A binder for this site on a DUF2505 family protein from an Actinomycetota bacterium had to satisfy two kinds of chemistry at once. Much of the surface was made of leucine, valine, isoleucine and aromatic side chains, which favor burial away from water. Among them lay charged and polar groups, which give up water only at a cost. The problem was to cover the first kind while leaving the second solvated or suitably paired.

The target sequence was: MDVRTDVDFQIVQEIAASPAAVDQALVDPEFLGRMAELPKLGSAEVLGQSRDGDVVRQQVRYLFQADLSSAITAVVDPKLLTWVEDSACDLAAHHTTCTIEPDHYENLLVASYEAGLAENGDTTRRTITGRLKVHVPLVGGKVERAILGGLEENAAAQADLLAAWIADR

The starting design, a minibinder of 75 residues, was: RRRRRRDLLEAAQEWFERWQRDRERGSLGDLRRALILFVLVYLFFVDGGDDDDDDDAEDDEKFLELFREMFRALQ

Predicted starting complex, target first:
Amino acid sequence: MDVRTDVDFQIVQEIAASPAAVDQALVDPEFLGRMAELPKLGSAEVLGQSRDGDVVRQQVRYLFQADLSSAITAVVDPKLLTWVEDSACDLAAHHTTCTIEPDHYENLLVASYEAGLAENGDTTRRTITGRLKVHVPLVGGKVERAILGGLEENAAAQADLLAAWIADR
Amino acid sequence: RRRRRRDLLEAAQEWFERWQRDRERGSLGDLRRALILFVLVYLFFVDGGDDDDDDDAEDDEKFLELFREMFRALQ
């Protein structure tokens, strides 16, 4: 009876920068806007950001962008493929918690994660642990594997952007 | 990467075949939600968008035809 609706994930990124530089980049509105350079992102808009001590709380809205065939646009409106990441970034602890909620098509795919940074020689190891909730019954391990593979690829692209942005500062 | 495409396609095909055998009441709502889910997973986690591999193009066409079939079943 318990249809699997949650996909647990753990993703490790290696980022060629210090933990402090990674923390700073992840709360820098300029870097956050550059996320729109990643594959399949059309925009990244910082909706708000506030700081209390060492904790930065922020919300960023992303728009999905890719060439979509008519078979896809018959099912989803591309202008509605947006979501918000709402995160609390503790710069002293090198720890972030985040929820990801779509603006539309709600409850089919929602996610949350936490992330931590540790030094690994000359790089930072970022460990992301989370859960993606899938609200359709009877999806199985094949869907889970597809999602996990895509998450790993997306995280790797983000790590490359982070390192490059930091290096060019 | 190619395996992720085939895994998702097989899962969607199996889901739709099961739905076709068991559709009675409330099943159009299930079909709509499943169709949207499979489109989202395909777009966000599976479709590379940058690949000219002939096998990838063929698998992408199988996805699009499946989505069309599911959409027609909603009509």

Every structure and outcome described here reflects a computed view of the interface, not a laboratory measurement. In the starting model, the binder's second helix lay along the nonpolar surface, its first helix met target Lys142, Arg145 and Glu153, and its third rested near target Ala71 and Ile72. Each mutant was made from the best design so far, called the baseline, and compared with it.

The first mutant carried Ala34Val in the second helix, where alanine had only grazed target Val136. The predicted effect on binding was neutral, and the edit was not kept. Valine made fuller contact with Val136, and binder Leu37 and Phe38 reached target Leu138, but the added packing brought no evident advantage.

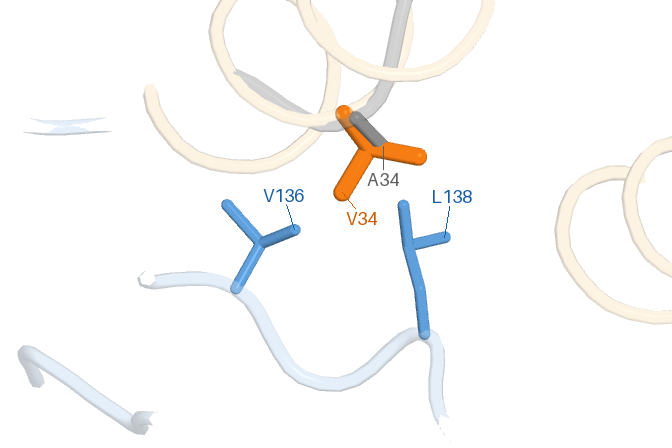
Ala34Val beside target Val136 and Leu138, with the old side chain in gray, the new one in orange and target residues in blue. The close-ups each come from a single predicted structure, whose polar contacts are dashed; a bond that most other predictions lack is treated as absent in the text.

The next mutant combined Glu14Leu with Leu43Ala. Glu14, in the first helix, had formed a salt bridge with target Lys142, while Leu43, in the second, had nestled against target Phe64, Leu68 and Ile72. Introduced together, the edits compromised the predicted affinity and were dropped. Leu14 found no lasting partner. Ala43 retained the backbone hydrogen bond to target Lys40 and the contact with Phe64, but fell short of Leu68 and Ile72. The lost ion pair, the lost packing or both could have been responsible.

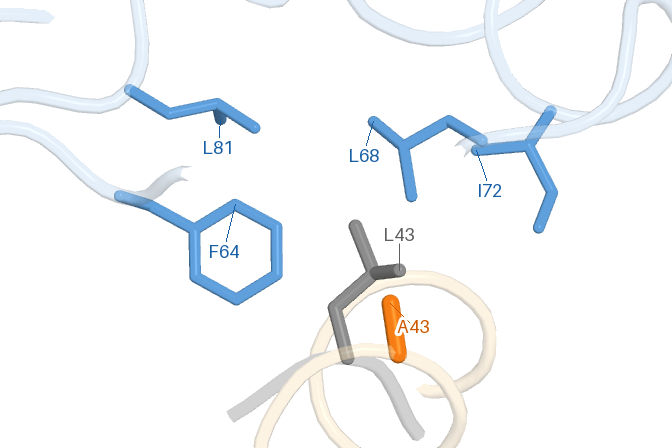
Leu43Ala with target Phe64, Leu68, Ile72 and Leu81.

Phe44Thr and Leu64Phe came together. Phe44, in the second helix, had lain against target Phe64 and Trp83, and the binder's Leu64, in the third, against target Ser69, Ala71 and Ile72. Carrying both edits, the binder was expected to bind like the baseline, which stayed in place. Thr44 made only glancing contacts, while the new phenylalanine touched Ala71 and Ile72. The contacts did not explain why losing the ring at position 44 was tolerated, and compensation between the edits could not be excluded.

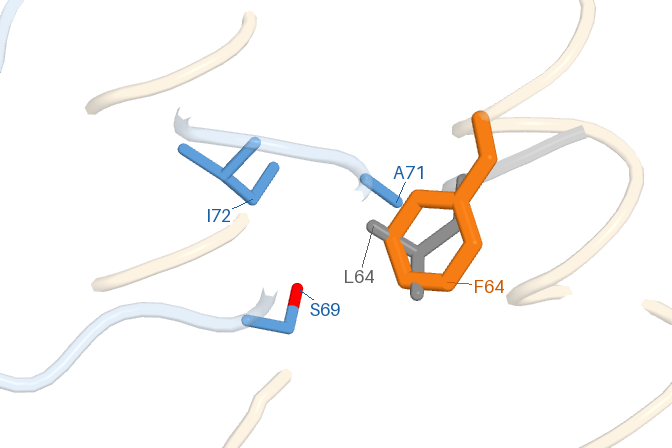
Leu64Phe with target Ser69, Ala71 and Ile72.

Leu35Glu changed a residue of the second helix that had rested on target Val75. The edit was predicted to be severely detrimental to binding and was discarded. The mutant could not be placed on the target with confidence, so its contacts were unknown. A carboxylate beside valine would probably lose water without gaining a polar partner, although the edit might also have disturbed the binder's own fold.

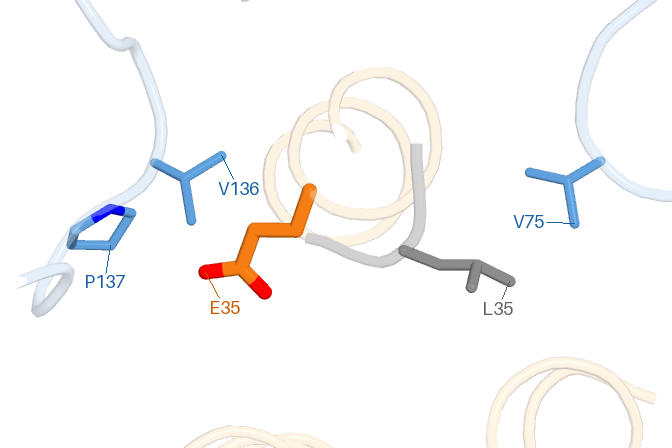
Leu35Glu, laid onto the earlier design's pose, with target Val75, Val136 and Pro137.

Leu37Phe altered the same helix at a point where leucine had touched target Leu109, Val134 and Val136. Its computed effect on binding was positive, and the mutant became the baseline. Phenylalanine preserved those contacts and extended to target Val139 and Val143. The larger ring probably filled a nonpolar recess that leucine had occupied only in part, burying more surface without introducing a group that needed a hydrogen bond.

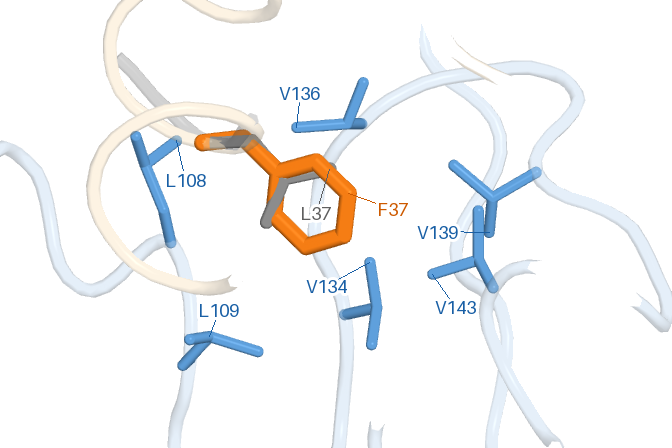
Leu37Phe among target Leu108, Leu109, Val134, Val136, Val139 and Val143.

With Phe37 in place, Gly49Leu was paired with Phe71Asn. Gly49, in the loop after the second helix, had no regular target partner, and Phe71, in the third helix, had leaned on target Ala74. The pair left the modelled affinity conserved and was not adopted. Leu49 remained unengaged, and Asn71 merely brushed target Ala74 and Val75, which suggested that the ring had contributed little.

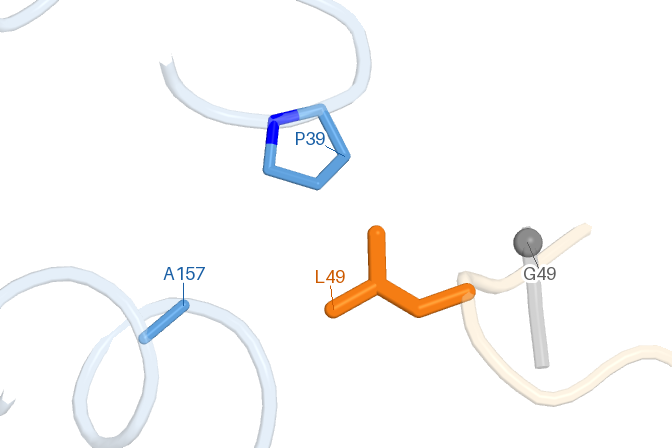
Gly49Leu with target Pro39 and Ala157.

Leu43Asp returned to the second-helix leucine that lay against target Phe64, Leu68 and Ile72. Carrying this edit, the binder was predicted to bind far worse than the baseline, so leucine stayed. Asp43 touched Leu68 and made a backbone hydrogen bond to target Lys40, but lost Phe64 and Ile72. Elsewhere, the salt bridge from binder Glu14 to target Lys142 disappeared. Aspartate probably combined the reduced coverage seen with alanine with the cost of placing a charge in nonpolar surroundings.

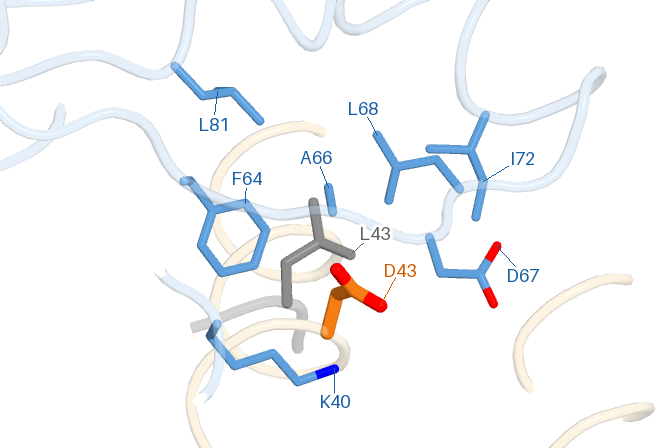
Leu43Asp with target residues including Lys40, Phe64, Leu68 and Ile72.

Another mutant joined Asp47Ala to Leu64Asp. Asp47, in the loop after the second helix, had hydrogen bonded through its backbone to target Lys40, and Leu64 had touched target Ser69, Ala71 and Ile72. Applied to this binder, the pair was predicted to be beneficial for binding, and both edits entered the baseline. Ala47 kept the backbone bond, Asp64 formed a hydrogen bond to Ser69 while still touching Ala71, and binder Phe45 gained contact with target Leu132. The serine hydroxyl plausibly offered aspartate a partner of the kind its side chain had lacked at position 43. Removing a charge from the acidic loop might also have helped, and neither edit could be credited alone.

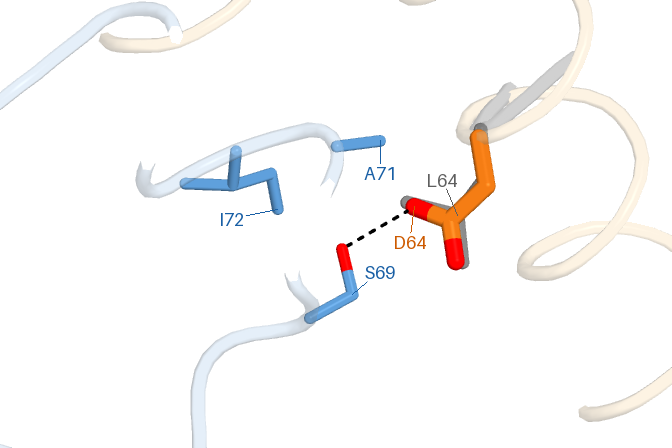
Leu64Asp with target Ser69, Ala71 and Ile72.

Arg25Gly was then combined with Phe71Asn. Arg25 had sat in the loop between the first two helices without a stable target contact, while Phe71 had met target Ala74. The effect on predicted binding was neutral, and neither edit was retained. Gly25 found no partner, and Asn71 again skimmed target Ala74 and Val75, consistent with a peripheral role for both positions.

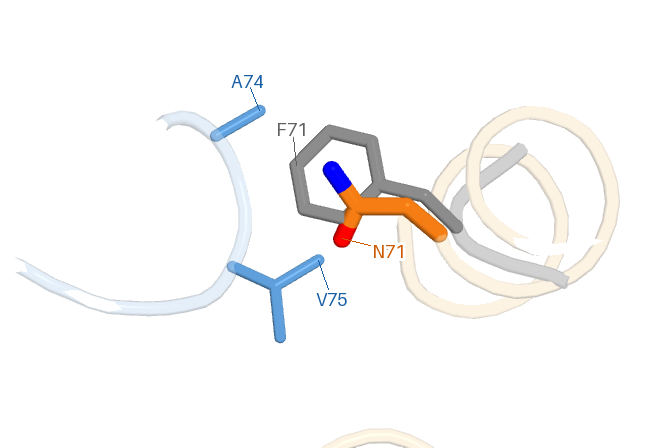
Phe71Asn beside target Ala74 and Val75.

Phe71Asn next appeared with Asp7Leu. Besides the ring that met target Ala74, this replaced a first-helix aspartate that had touched target Lys142 and formed a salt bridge with Arg145. Introduced together, the edits gave a computed affinity that was conserved, leaving the baseline unchanged. Leu7 stayed against Lys142 without the salt bridge, and Asn71 made only light contact. The ion pair may have been worth little, as is common where water competes for both charges.

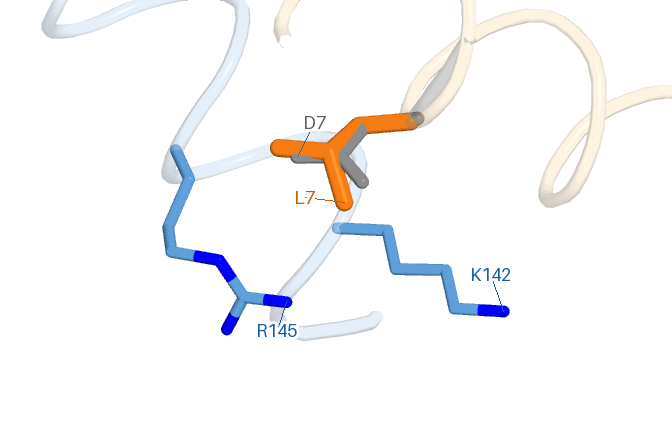
Asp7Leu with target Lys142 and Arg145.

Asp7Leu was also paired with Asp54Glu, changing both the partner of target Arg145 and a third-helix residue with no persistent target contact. Carrying these edits, the binder was modelled as binding like the baseline, and they were set aside. Leu7 again touched target Lys142. Glu54 preserved the negative charge and stayed unengaged, which probably explained why it was tolerated.

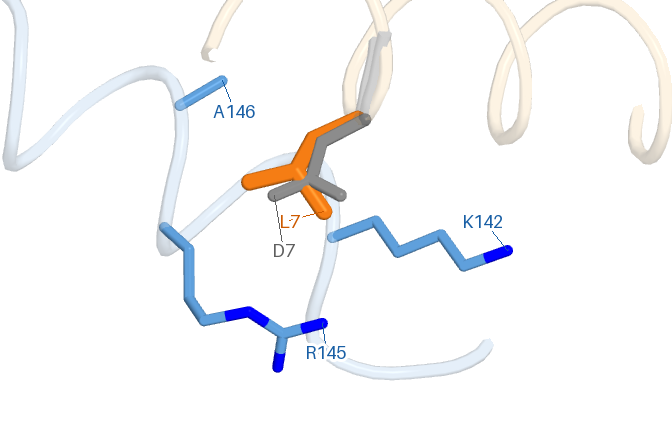
Asp7Leu with target Lys142, Arg145 and Ala146.

A further mutant carried Asp7Leu and Glu69Arg. Whereas Asp7 had met target Lys142 and Arg145, Glu69 in the third helix had no consistent partner on the target. The combination was predicted to be neutral for binding and was not carried forward. Leu7 kept the Lys142 contact, binder Leu8 reached target Val143, and Arg69 remained free of the target. The charge reversal presumably lay too far from the interface to matter.

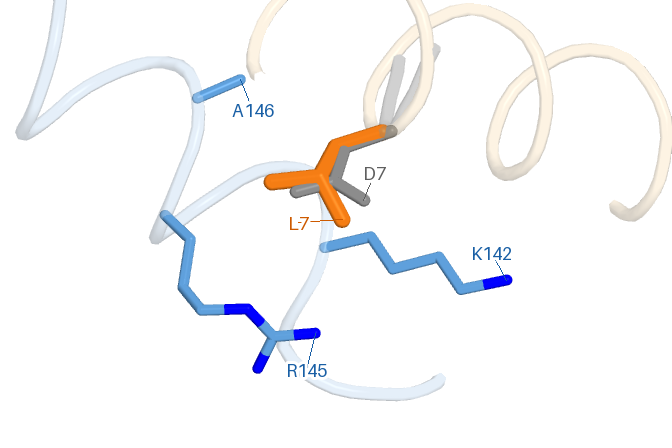
Asp7Leu near target Lys142, Arg145 and Ala146.

Asp7Leu alone isolated the aspartate that had bridged to target Arg145. Its modelled effect on binding was neutral, and Asp7 remained. Leucine touched target Lys142 as before, while binder Trp15 and Phe37 lost contact with target Leu138 and Phe37 regained target Val139. This result made it unlikely that the preceding pairs had concealed large opposing effects.

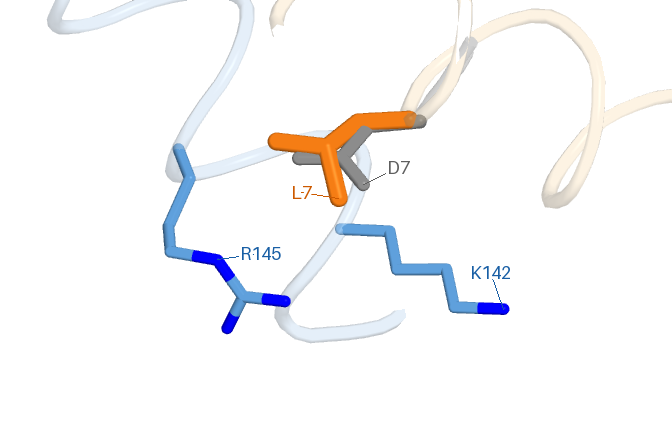
Asp7Leu alongside target Lys142, Arg145 and Ala146.

Arg1Ser changed the binder's amino terminus, which in this baseline made only marginal contact with target Glu153. The edit left the expected affinity conserved and was not kept. Serine made no lasting contact. Binder Arg4 already paired with Glu153, so the terminal arginine was probably redundant.

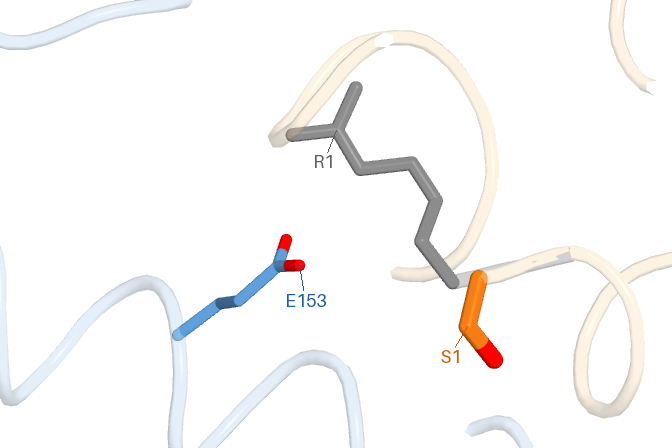
Arg1Ser with target Glu153.

Glu14Asp and Val41Lys were made together. Glu14 had paired with target Lys142, and Val41, in the second helix, had sat against target Ile147. Carrying both, the binder was predicted to bind far worse than the baseline, and the mutant was rejected. Asp14 preserved the salt bridge, while Lys41 lay against target Ala146 and Ile147 and hydrogen bonded to their backbone. The lysine was the likelier cause, since such bonds may not repay the dehydration of an ammonium group, but neither edit was tested alone.

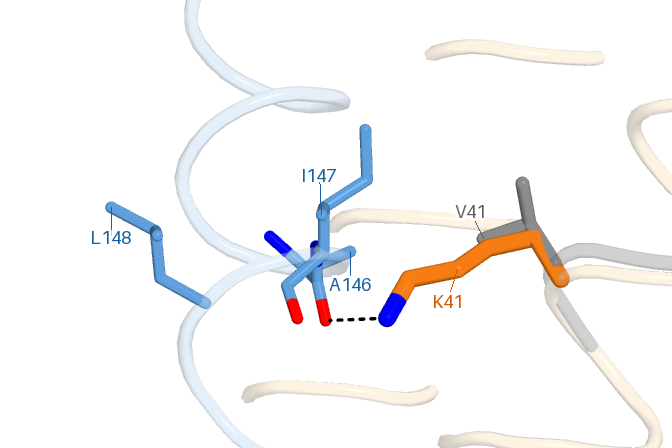
Val41Lys with target Ala146, Ile147 and Leu148.

Trp19Tyr replaced a first-helix residue that had no sustained contact with the target. Applied to this binder, the edit was predicted to be neutral for binding, and the baseline stood. Tyrosine was equally uninvolved, so the exchange of aromatic rings probably left the interface undisturbed.

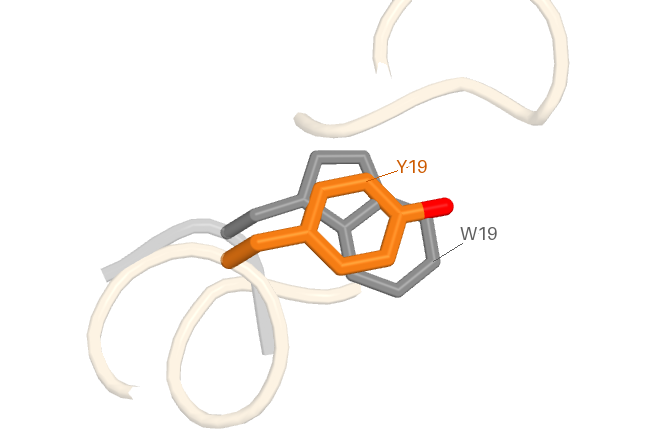
Trp19Tyr, with no target residue near enough to be drawn.

The best design overall carried Leu37Phe, Asp47Ala and Leu64Asp. It was predicted to bind better than the starting design, and its interface was modelled with confidence.

Its sequence was: RRRRRRDLLEAAQEWFERWQRDRERGSLGDLRRALIFFVLVYLFFVAGGDDDDDDDAEDDEKFDELFREMFRALQ

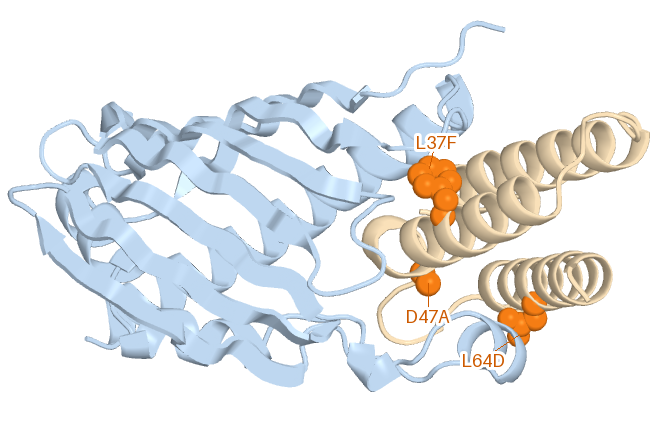
The whole final complex, with the target in pale blue, the binder in pale orange and the side chains that differ from the start as orange spheres.

The predictions favored a binder built around a nonpolar second helix. They preferred phenylalanine to leucine at position 37, facing target Leu109, Val134, Val136 and Val143. They also favored leucine at 35 against target Val75, leucine at 43 against target Phe64, Leu68 and Ile72, and probably a nonpolar residue such as valine at 41 against target Ile147. Binder Ile36, Val39, Leu40, Tyr42 and Phe45 completed this surface but were never varied, while the need for a ring at 44 remained uncertain.

Around that core, the predictions favored alanine at 47 together with an aspartate at 64 that could hydrogen bond to target Ser69. An acidic residue at 14 paired with target Lys142, although its separate value was not established. Binder positions 1, 7, 34 and 71 accepted the substitutions tried without benefit, as did positions away from the interface. What the predictions most strongly disfavored was charge within the nonpolar contact surface, since every large loss in modelled binding involved a charged side chain at binder position 35, 41 or 43.